The target is a pentatricopeptide repeat-containing protein from Pentapetalae.

Target sequence: MVMKGLVPSVVTYNLLINGWCKNGDVDKAVTCLSRIVGEAREPNVITYTMLIGGLCNAGRIDDALMIWNNMAKIGCAPNRITFNTLVTGLCKCGRTAEAVVYLREMEEKGMKPEIPVYSAVMCALISKLNLPNAT

Starting minibinder sequence: DEFDIAEIIRFFGELEDDDLSDERLIKLARKFIKLIKKFYDEDDDDEDDDEGGGDDDDNDDVEDLLEFFARVLFRKLVRRVEKL

Co-folded model of the target and the binder:
Amino acid sequence: MVMKGLVPSVVTYNLLINGWCKNGDVDKAVTCLSRIVGEAREPNVITYTMLIGGLCNAGRIDDALMIWNNMAKIGCAPNRITFNTLVTGLCKCGRTAEAVVYLREMEEKGMKPEIPVYSAVMCALISKLNLPNAT
Amino acid sequence: DEFDIAEIIRFFGELEDDDLSDERLIKLARKFIKLIKKFYDEDDDDEDDDEGGGDDDDNDDVEDLLEFFARVLFRKLVRRVEKL
Repeated sequence: MVMKGLVPSVVTYNLLINGWCKNGDVDKAVTCLSRIVGEAREPNVITYTMLIGGLCNAGRIDDALMIWNNMAKIGCAPNRITFNTLVTGLCKCGRTAEAVVYLREMEEKGMKPEIPVYSAVMCALISKLNLPNAT
Repeated sequence: DEFDIAEIIRFFGELEDDDLSDERLIKLARKFIKLIKKFYDEDDDDEDDDEGGGDDDDNDDVEDLLEFFARVLFRKLVRRVEKL
């Protein structure tokens, strides 16, 4: 325990965020992000990816997209895992058109999408083809 | 039923056909998704099912072929959905 600089490391905050996300306490996980930033620490790509995944699993996809857009603006580039997490989350929430857009962005950036990610998007696309729009 | 070389060959032939109907495309994509689940399955129950395929699932040639099929199927499905 350190008397000075009683600020937990980003690794410590990431452990807490992971725990809160696993328990479904995504508001506490978002609060941890706010504390990292408020303490002038830099969240890393792991921090943002866990939050995006947790928010998607809680059905809060618009909040996950806010986190995504914020990480890009502050120079923390999404990696393959971040893209996979967002695309899969979009599919689970029925936001298939947006999932396709991000999957195409992965391809355009030379990030080879993993076969399970293609499979998730294909499953969502099949569901749209099986649902008559007008009838 | 789980994995069939004849089904792989049929997948390849059908993917080259530009006249693929929506019904055939959906059926092909569903079979492919089932194949992917078997190839990448991390379920605890799979330890009972590794009756010969569990020792070497990371064949680069097979994975390259599956990746090609996934990309082609994805593109075809997207075009069909965009027409709705």

All structures and outcomes described here are model predictions, untested by experiment.

The first variant replaces A with K at binder position 29, I with Q at 33 and I with M at 36, and is predicted to bind far worse. In the starting design, these helix 2 residues lie against target I126, M122 and C123, and I115, respectively. The variant cannot be placed reliably on the target, so its contacts are unknown, but charged and polar groups plausibly suit this nonpolar surface poorly. The starting design remains the baseline.

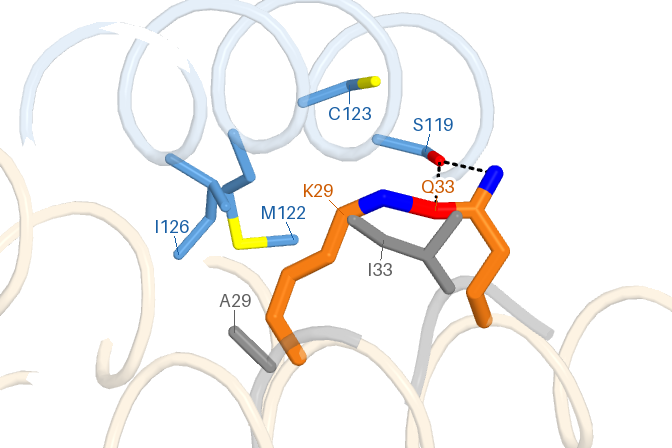
Replacements A to K at 29 and I to Q at 33 beside target M122, C123 and I126, with old side chains gray, new ones orange and target residues blue. The close-ups each come from a single predicted structure, whose polar contacts are dashed; the text goes by what most predictions agree on, which may be fewer bonds.

The next variant has Y to F at position 40, E to L at 67 and A to G at 70. The predicted effect on affinity is detrimental. F40 keeps the contacts with target I115 and P116. On helix 3, L67 gives up a salt bridge with target K112 and reaches Y118, while G70 loses its own contact with Y118. Glycine also tends to destabilize helices, which may add to the cost.

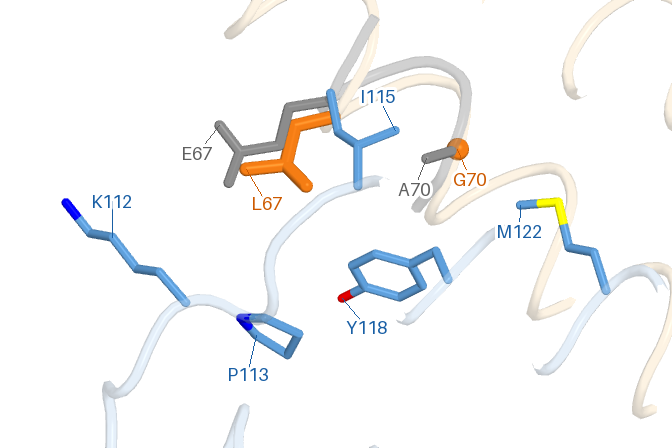
E to L at 67 and A to G at 70, with target K112, I115, Y118 and M122.

With E to W at position 67, V to W at 78 and V to G at 81, the binder is expected to hold less tightly than the baseline. W67 trades the salt bridge for contact with target Y118 and a hydrogen bond to the P113 backbone, and W78 still meets target V100 and L125. The likelier liability is G81, which only grazes target L129 where valine covered L125, K128 and L129.

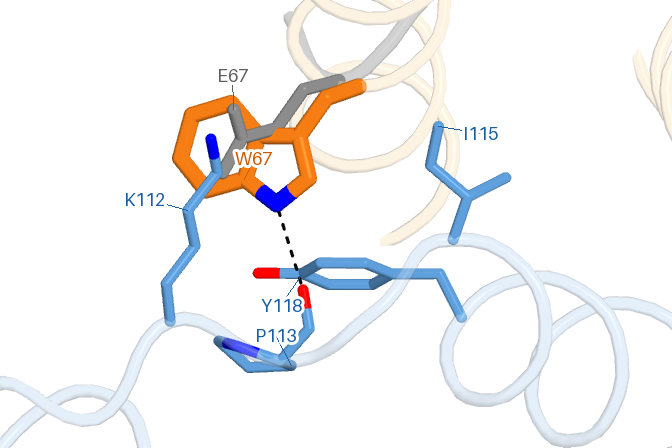
E to W at 67, with target K112, P113, I115 and Y118.

Next come I to V at position 26, R to K at 75 and L to I at 77. Predicted binding is diminished. V26 adds target I126 to its contact with L129, and I77 retains target M122, L125 and I126. However, K75 fails to keep the salt bridge with target E107, and binder F74 and V78 each lose a contact. Even conservative replacements can apparently disturb the fit.

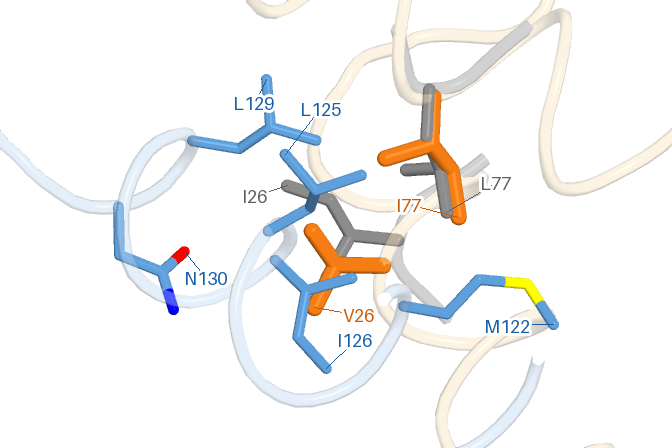
L to I at 77 and I to V at 26, with target M122, L125, I126 and L129.

Replacing A with L at position 70, V with A at 81 and L with S at 84 gives a much looser binder in the model. No reliable complex emerges. Leucine may be too bulky where A70 sat against target Y118, and alanine too small to cover the patch around target L125. L84 made only glancing contacts to begin with.

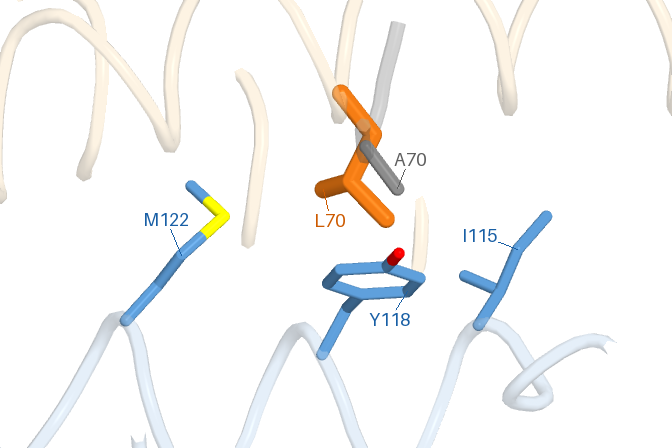
A to L at 70, with target I115, Y118 and M122.

The variant with E to D at position 67, R to L at 71 and F to N at 74 is predicted to bind worse. D67 keeps the salt bridge but loses target I115, and L71 still rests on target Y118. The conspicuous change is at 74, where phenylalanine spanned target V100, L103, R104, Y118, V121 and L125. Asparagine reaches only Y118, probably leaving this largely hydrophobic pocket unfilled.

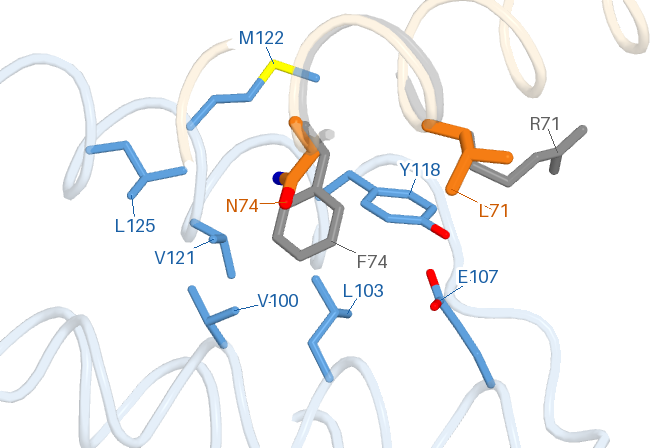
F to N at 74 and R to L at 71, with target V100, L103, Y118, V121 and L125.

For R to F at position 30, F to M at 32 and E to L at 82, the expected effect on affinity is unfavorable. F30 and M32 keep their respective partners, target I126 and M122, and L82 gains target A97, V100 and L125. Binder A70, F74 and L77 each lose a contact, however, so the added hydrophobic surface may come at the expense of the central fit.

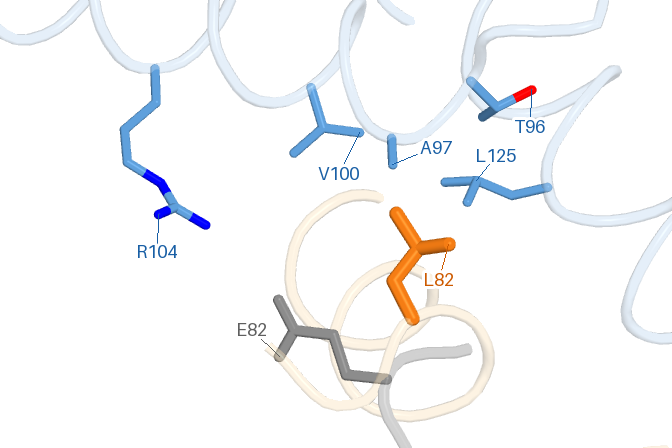
E to L at 82, with target A97, V100, R104 and L125.

A binder carrying I to N at position 33, L to F at 66 and L to I at 77 is modelled as binding far less tightly than the baseline. N33 forms a hydrogen bond to target S119 but abandons M122 and C123, probably a poor exchange for nonpolar packing. I77 loses target I126, and F66, like the leucine, only brushes target I115.

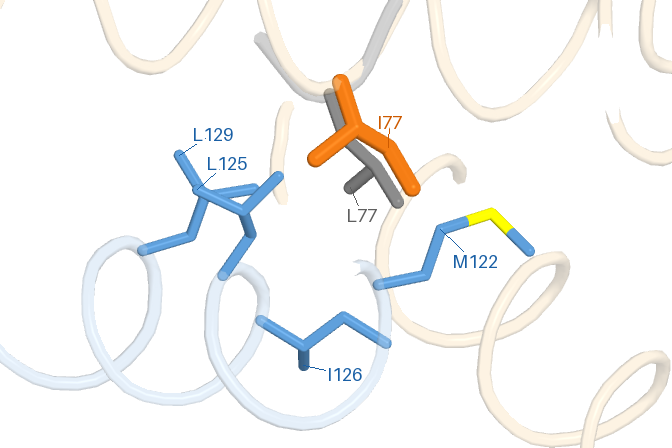
L to I at 77, with target M122, L125, I126 and L129.

Here F to W at position 32, I to S at 33 and L to I at 66 are examined. Computed binding is weakened. W32 extends from target M122 to I115 and S119, and I66 settles against I115. S33, however, leaves target M122 and C123, again suggesting that polar residues serve this position badly.

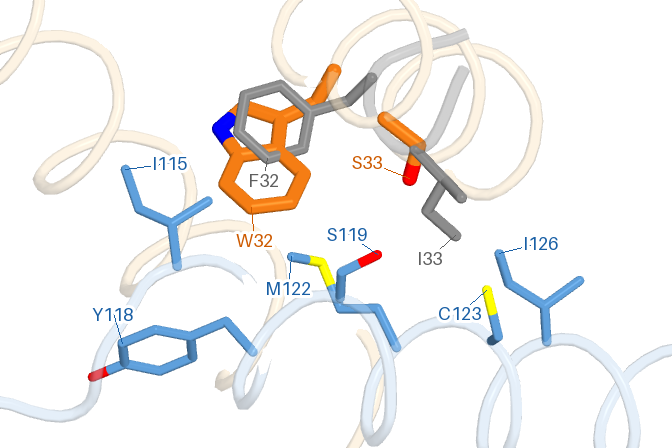
F to W at 32 and I to S at 33, with target I115, S119, M122 and C123.

With E to Q at position 63, F to L at 74 and L to E at 84, the prediction is a looser binder. Q63 stays peripheral, and E84 makes no lasting contact. L74 retains much of the target pocket but misses V100 and R104, and binder R75 loses its salt bridge. Hydrophobicity without the reach of the ring may be insufficient at 74.

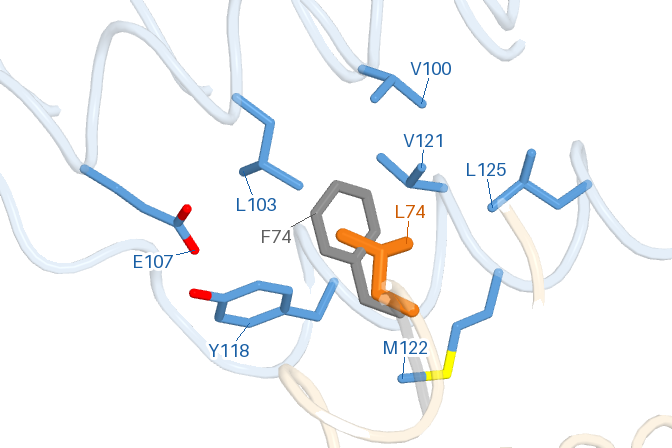
F to L at 74, with target V100, L103, Y118, V121 and L125.

The variant with E to L at position 67, R to E at 75 and L to Q at 84 is predicted to bind better. L67 exchanges target K112 for Y118 while keeping I115. E75 forms a salt bridge with target R104, although it lies near the like-charged E107, and Q84 rests against target L129. L67 also appeared in a losing variant, so its effect may depend on its companions or have been masked there. All three replacements enter the baseline.

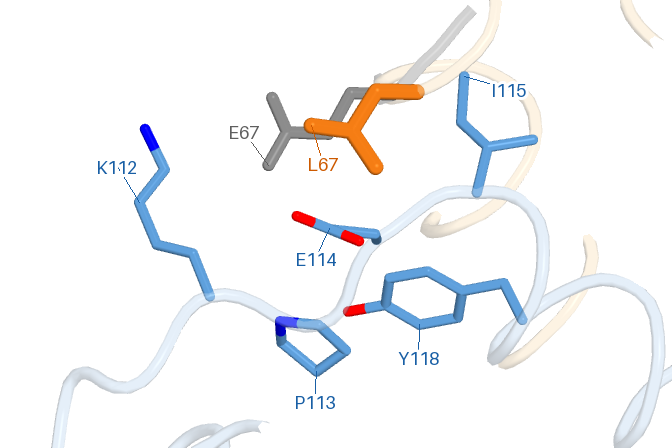
E to L at 67, with target K112, I115 and Y118.

For F to M at position 32, L to F at 66 and R to M at 71, essentially no effect on affinity is expected. M32 loses steady contact with target M122, F66 remains marginal, and M71 preserves the contact with target Y118. Position 71 thus seems not to need its charge. The baseline is unchanged.

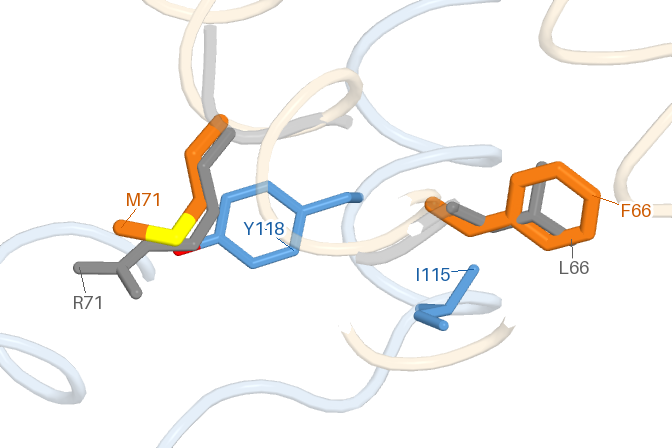
R to M at 71 and L to F at 66, with target I115 and Y118.

With A to L at position 29, I to M at 33 and V to I at 81, the binder is predicted to hold less tightly than the baseline. L29 gains target M122, while M33 exchanges it for S119. I81 keeps target L125 but loses K128 and L129. All three remain hydrophobic, which suggests that shape matters as well.

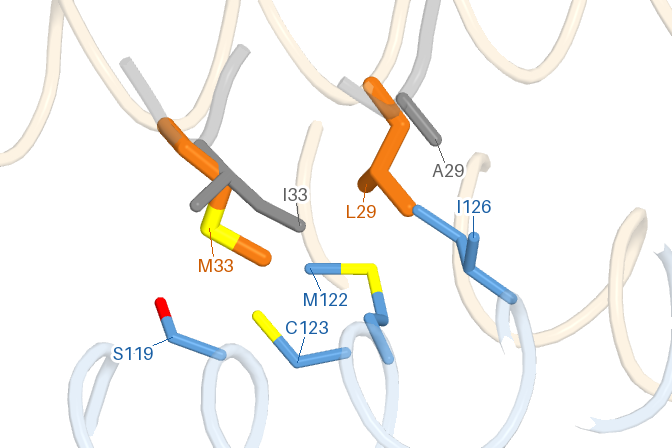
I to M at 33 and A to L at 29, with target S119, M122, C123 and I126.

Next are D to T at position 22, F to Y at 32 and R to K at 80. Predicted binding is enhanced. T22 meets target L129, a nonpolar partner better suited to threonine than to aspartate, which had no steady contact. Y32 and K80 keep target M122 and L129, respectively, and binder Q84 gains a hydrogen bond to the target K128 backbone. Binder I33 and L77 each lose a contact, and no single replacement can be credited. This variant becomes the baseline.

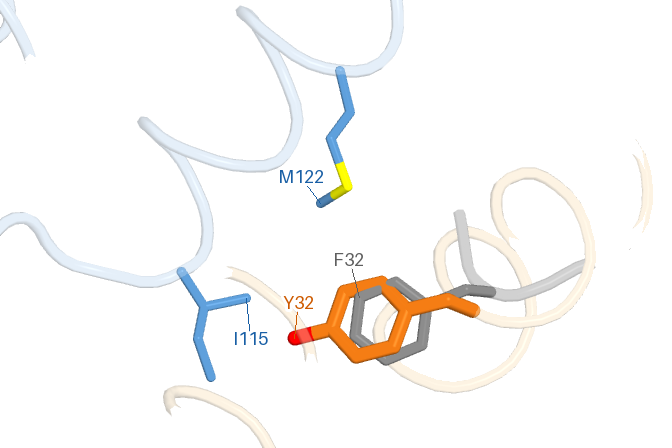
F to Y at 32, with target I115 and M122.

Replacing Y with Q at position 32, L with M at 67 and V with E at 81 is expected to loosen binding. Q32 scarcely reaches target M122, while M67 adds target E114. E81 forms a salt bridge with target K128 but loses L129, and binder L73 and V78 also shed nonpolar contacts. The new ion pair apparently does not compensate.

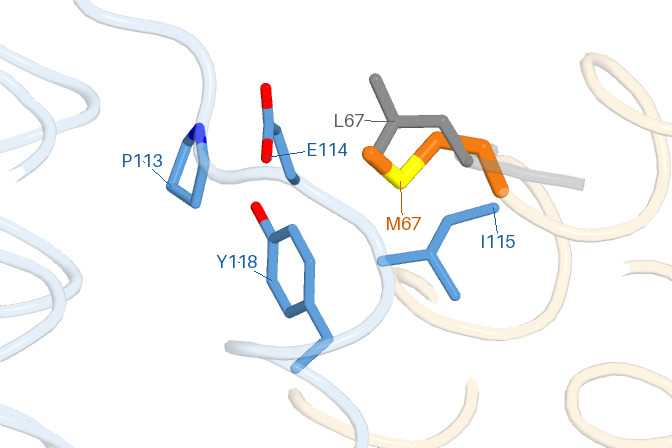
L to M at 67, with target E114, I115 and Y118.

The variant with L to M at position 66, V to A at 78 and K to A at 83 is predicted to bind about as well. Positions 66 and 83 contribute little contact before or after. A78 keeps target V100 but loses L125, a loss perhaps offset as binder E82 pairs with target R104 and binder L77 regains I126. The baseline stands.

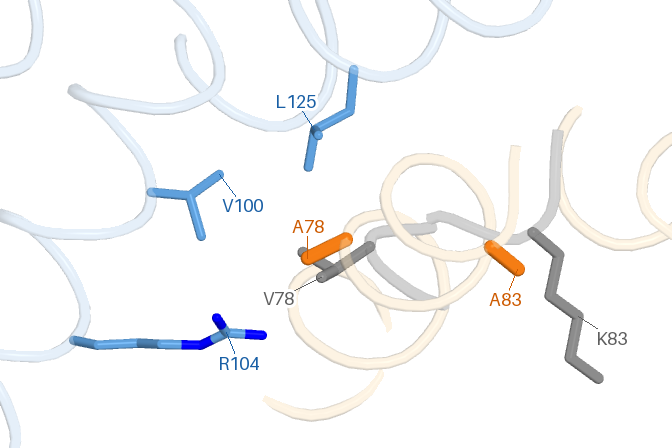
V to A at 78 and K to A at 83, with target V100, R104 and L125.

For R to Q at position 30, K to G at 38 and V to A at 78, the computed effect on affinity is about neutral. Q30 only skims target I126, and position 38 stays out of contact. A78 touches the target lightly, and the same gains at binder E82 and L77 recur. Position 78 appears to tolerate a smaller side chain, but these replacements are not kept.

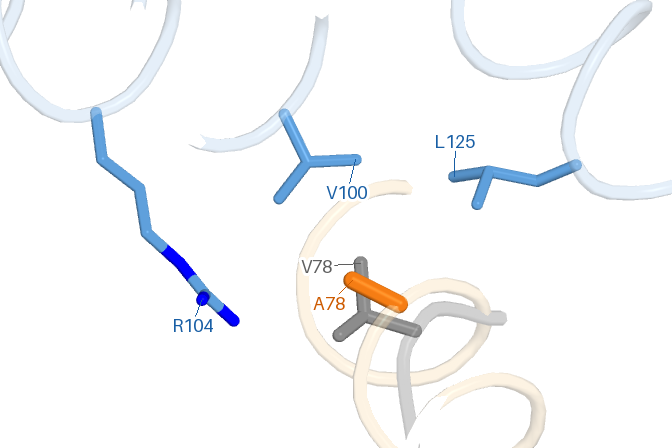
V to A at 78, with target V100, R104 and L125.

With F to Q at position 11, A to S at 29 and Y to L at 40, the binder is predicted to hold more tightly than the baseline. Position 11, on helix 1, has no steady target contact in either form. S29 stays small and keeps target I126, which binder L77 also regains. L40 loses target I115 and only grazes P116. The contacts do not readily explain the improvement. All three replacements are carried forward.

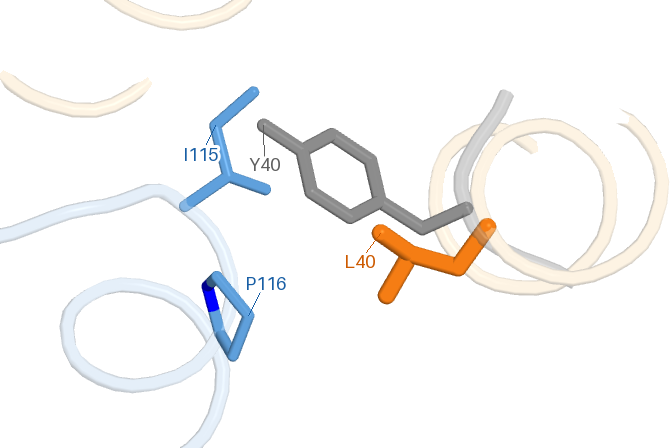
Y to L at 40, with target I115 and P116.

Here F to W at position 74, L to I at 77 and Q to R at 84 are examined. Predicted binding is greatly diminished. W74 forms a hydrogen bond to target E107 but loses V121 and L125, suggesting that the larger ring sits differently in the pocket. I77 keeps its partners, R84 largely withdraws from target L129, and binder V81 loses target L125.

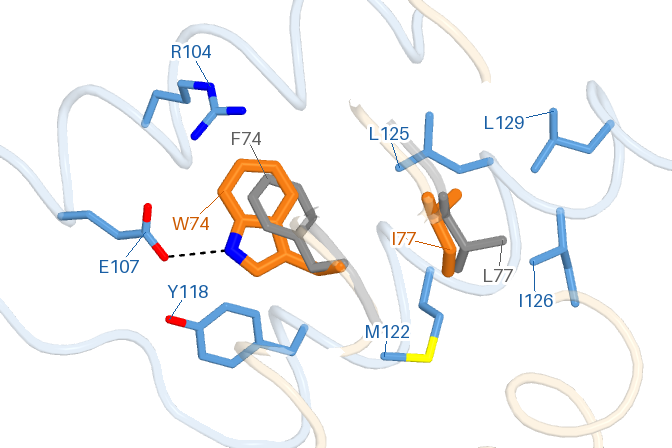
F to W at 74 and L to I at 77, with target R104, E107, Y118, M122 and L125.

The best design overall is therefore the baseline that combines Q11, T22, S29, Y32, L40, L67, E75, K80 and Q84. It has a confidently modelled interface and is predicted to bind far better than the starting design.

Final sequence: DEFDIAEIIRQFGELEDDDLSTERLIKLSRKYIKLIKKFLDEDDDDEDDDEGGGDDDDNDDVEDLLLFFARVLFEKLVRKVEKQ

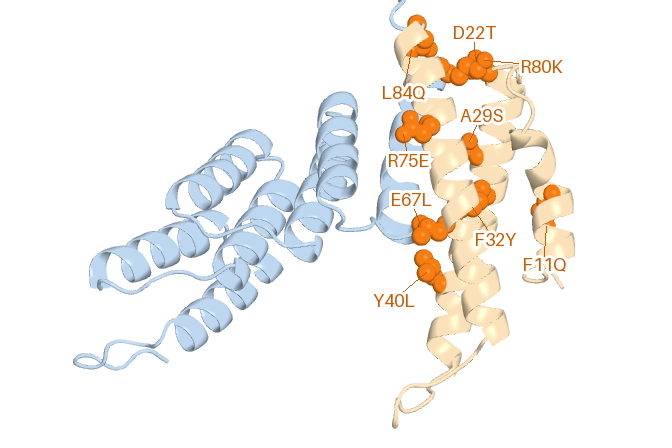
The final complex, with the target pale blue, the binder pale orange and side chains that differ from the start shown as orange spheres.

For this target, the predictions favor close hydrophobic packing from binder helices 2 and 3, although every preference is inferred from grouped replacements. Position 74 is best served by phenylalanine, filling the pocket formed by target V100, L103, R104, Y118, V121 and L125. Binder L73, L77 and V81 cover the stretch from target M122 to L129, I33 meets target C123, and A70 fits against target Y118. Every variant that altered position 33, 70, 74, 77 or 81 fared worse, even when the replacement was conservative.

Around this core, the favored design has a small residue at 29 facing target I126, an aromatic ring at 32 on target M122, and leucine at 67 against target I115 and Y118. E75 pairs with target R104, while T22, I26, K80 and Q84 surround target L129. Positions 66, 71 and 78 appear more forgiving. The predictions argue against glycine at helical contact positions, extra bulk at 29, 70 or 74, and giving up central nonpolar packing for a hydrogen bond or salt bridge.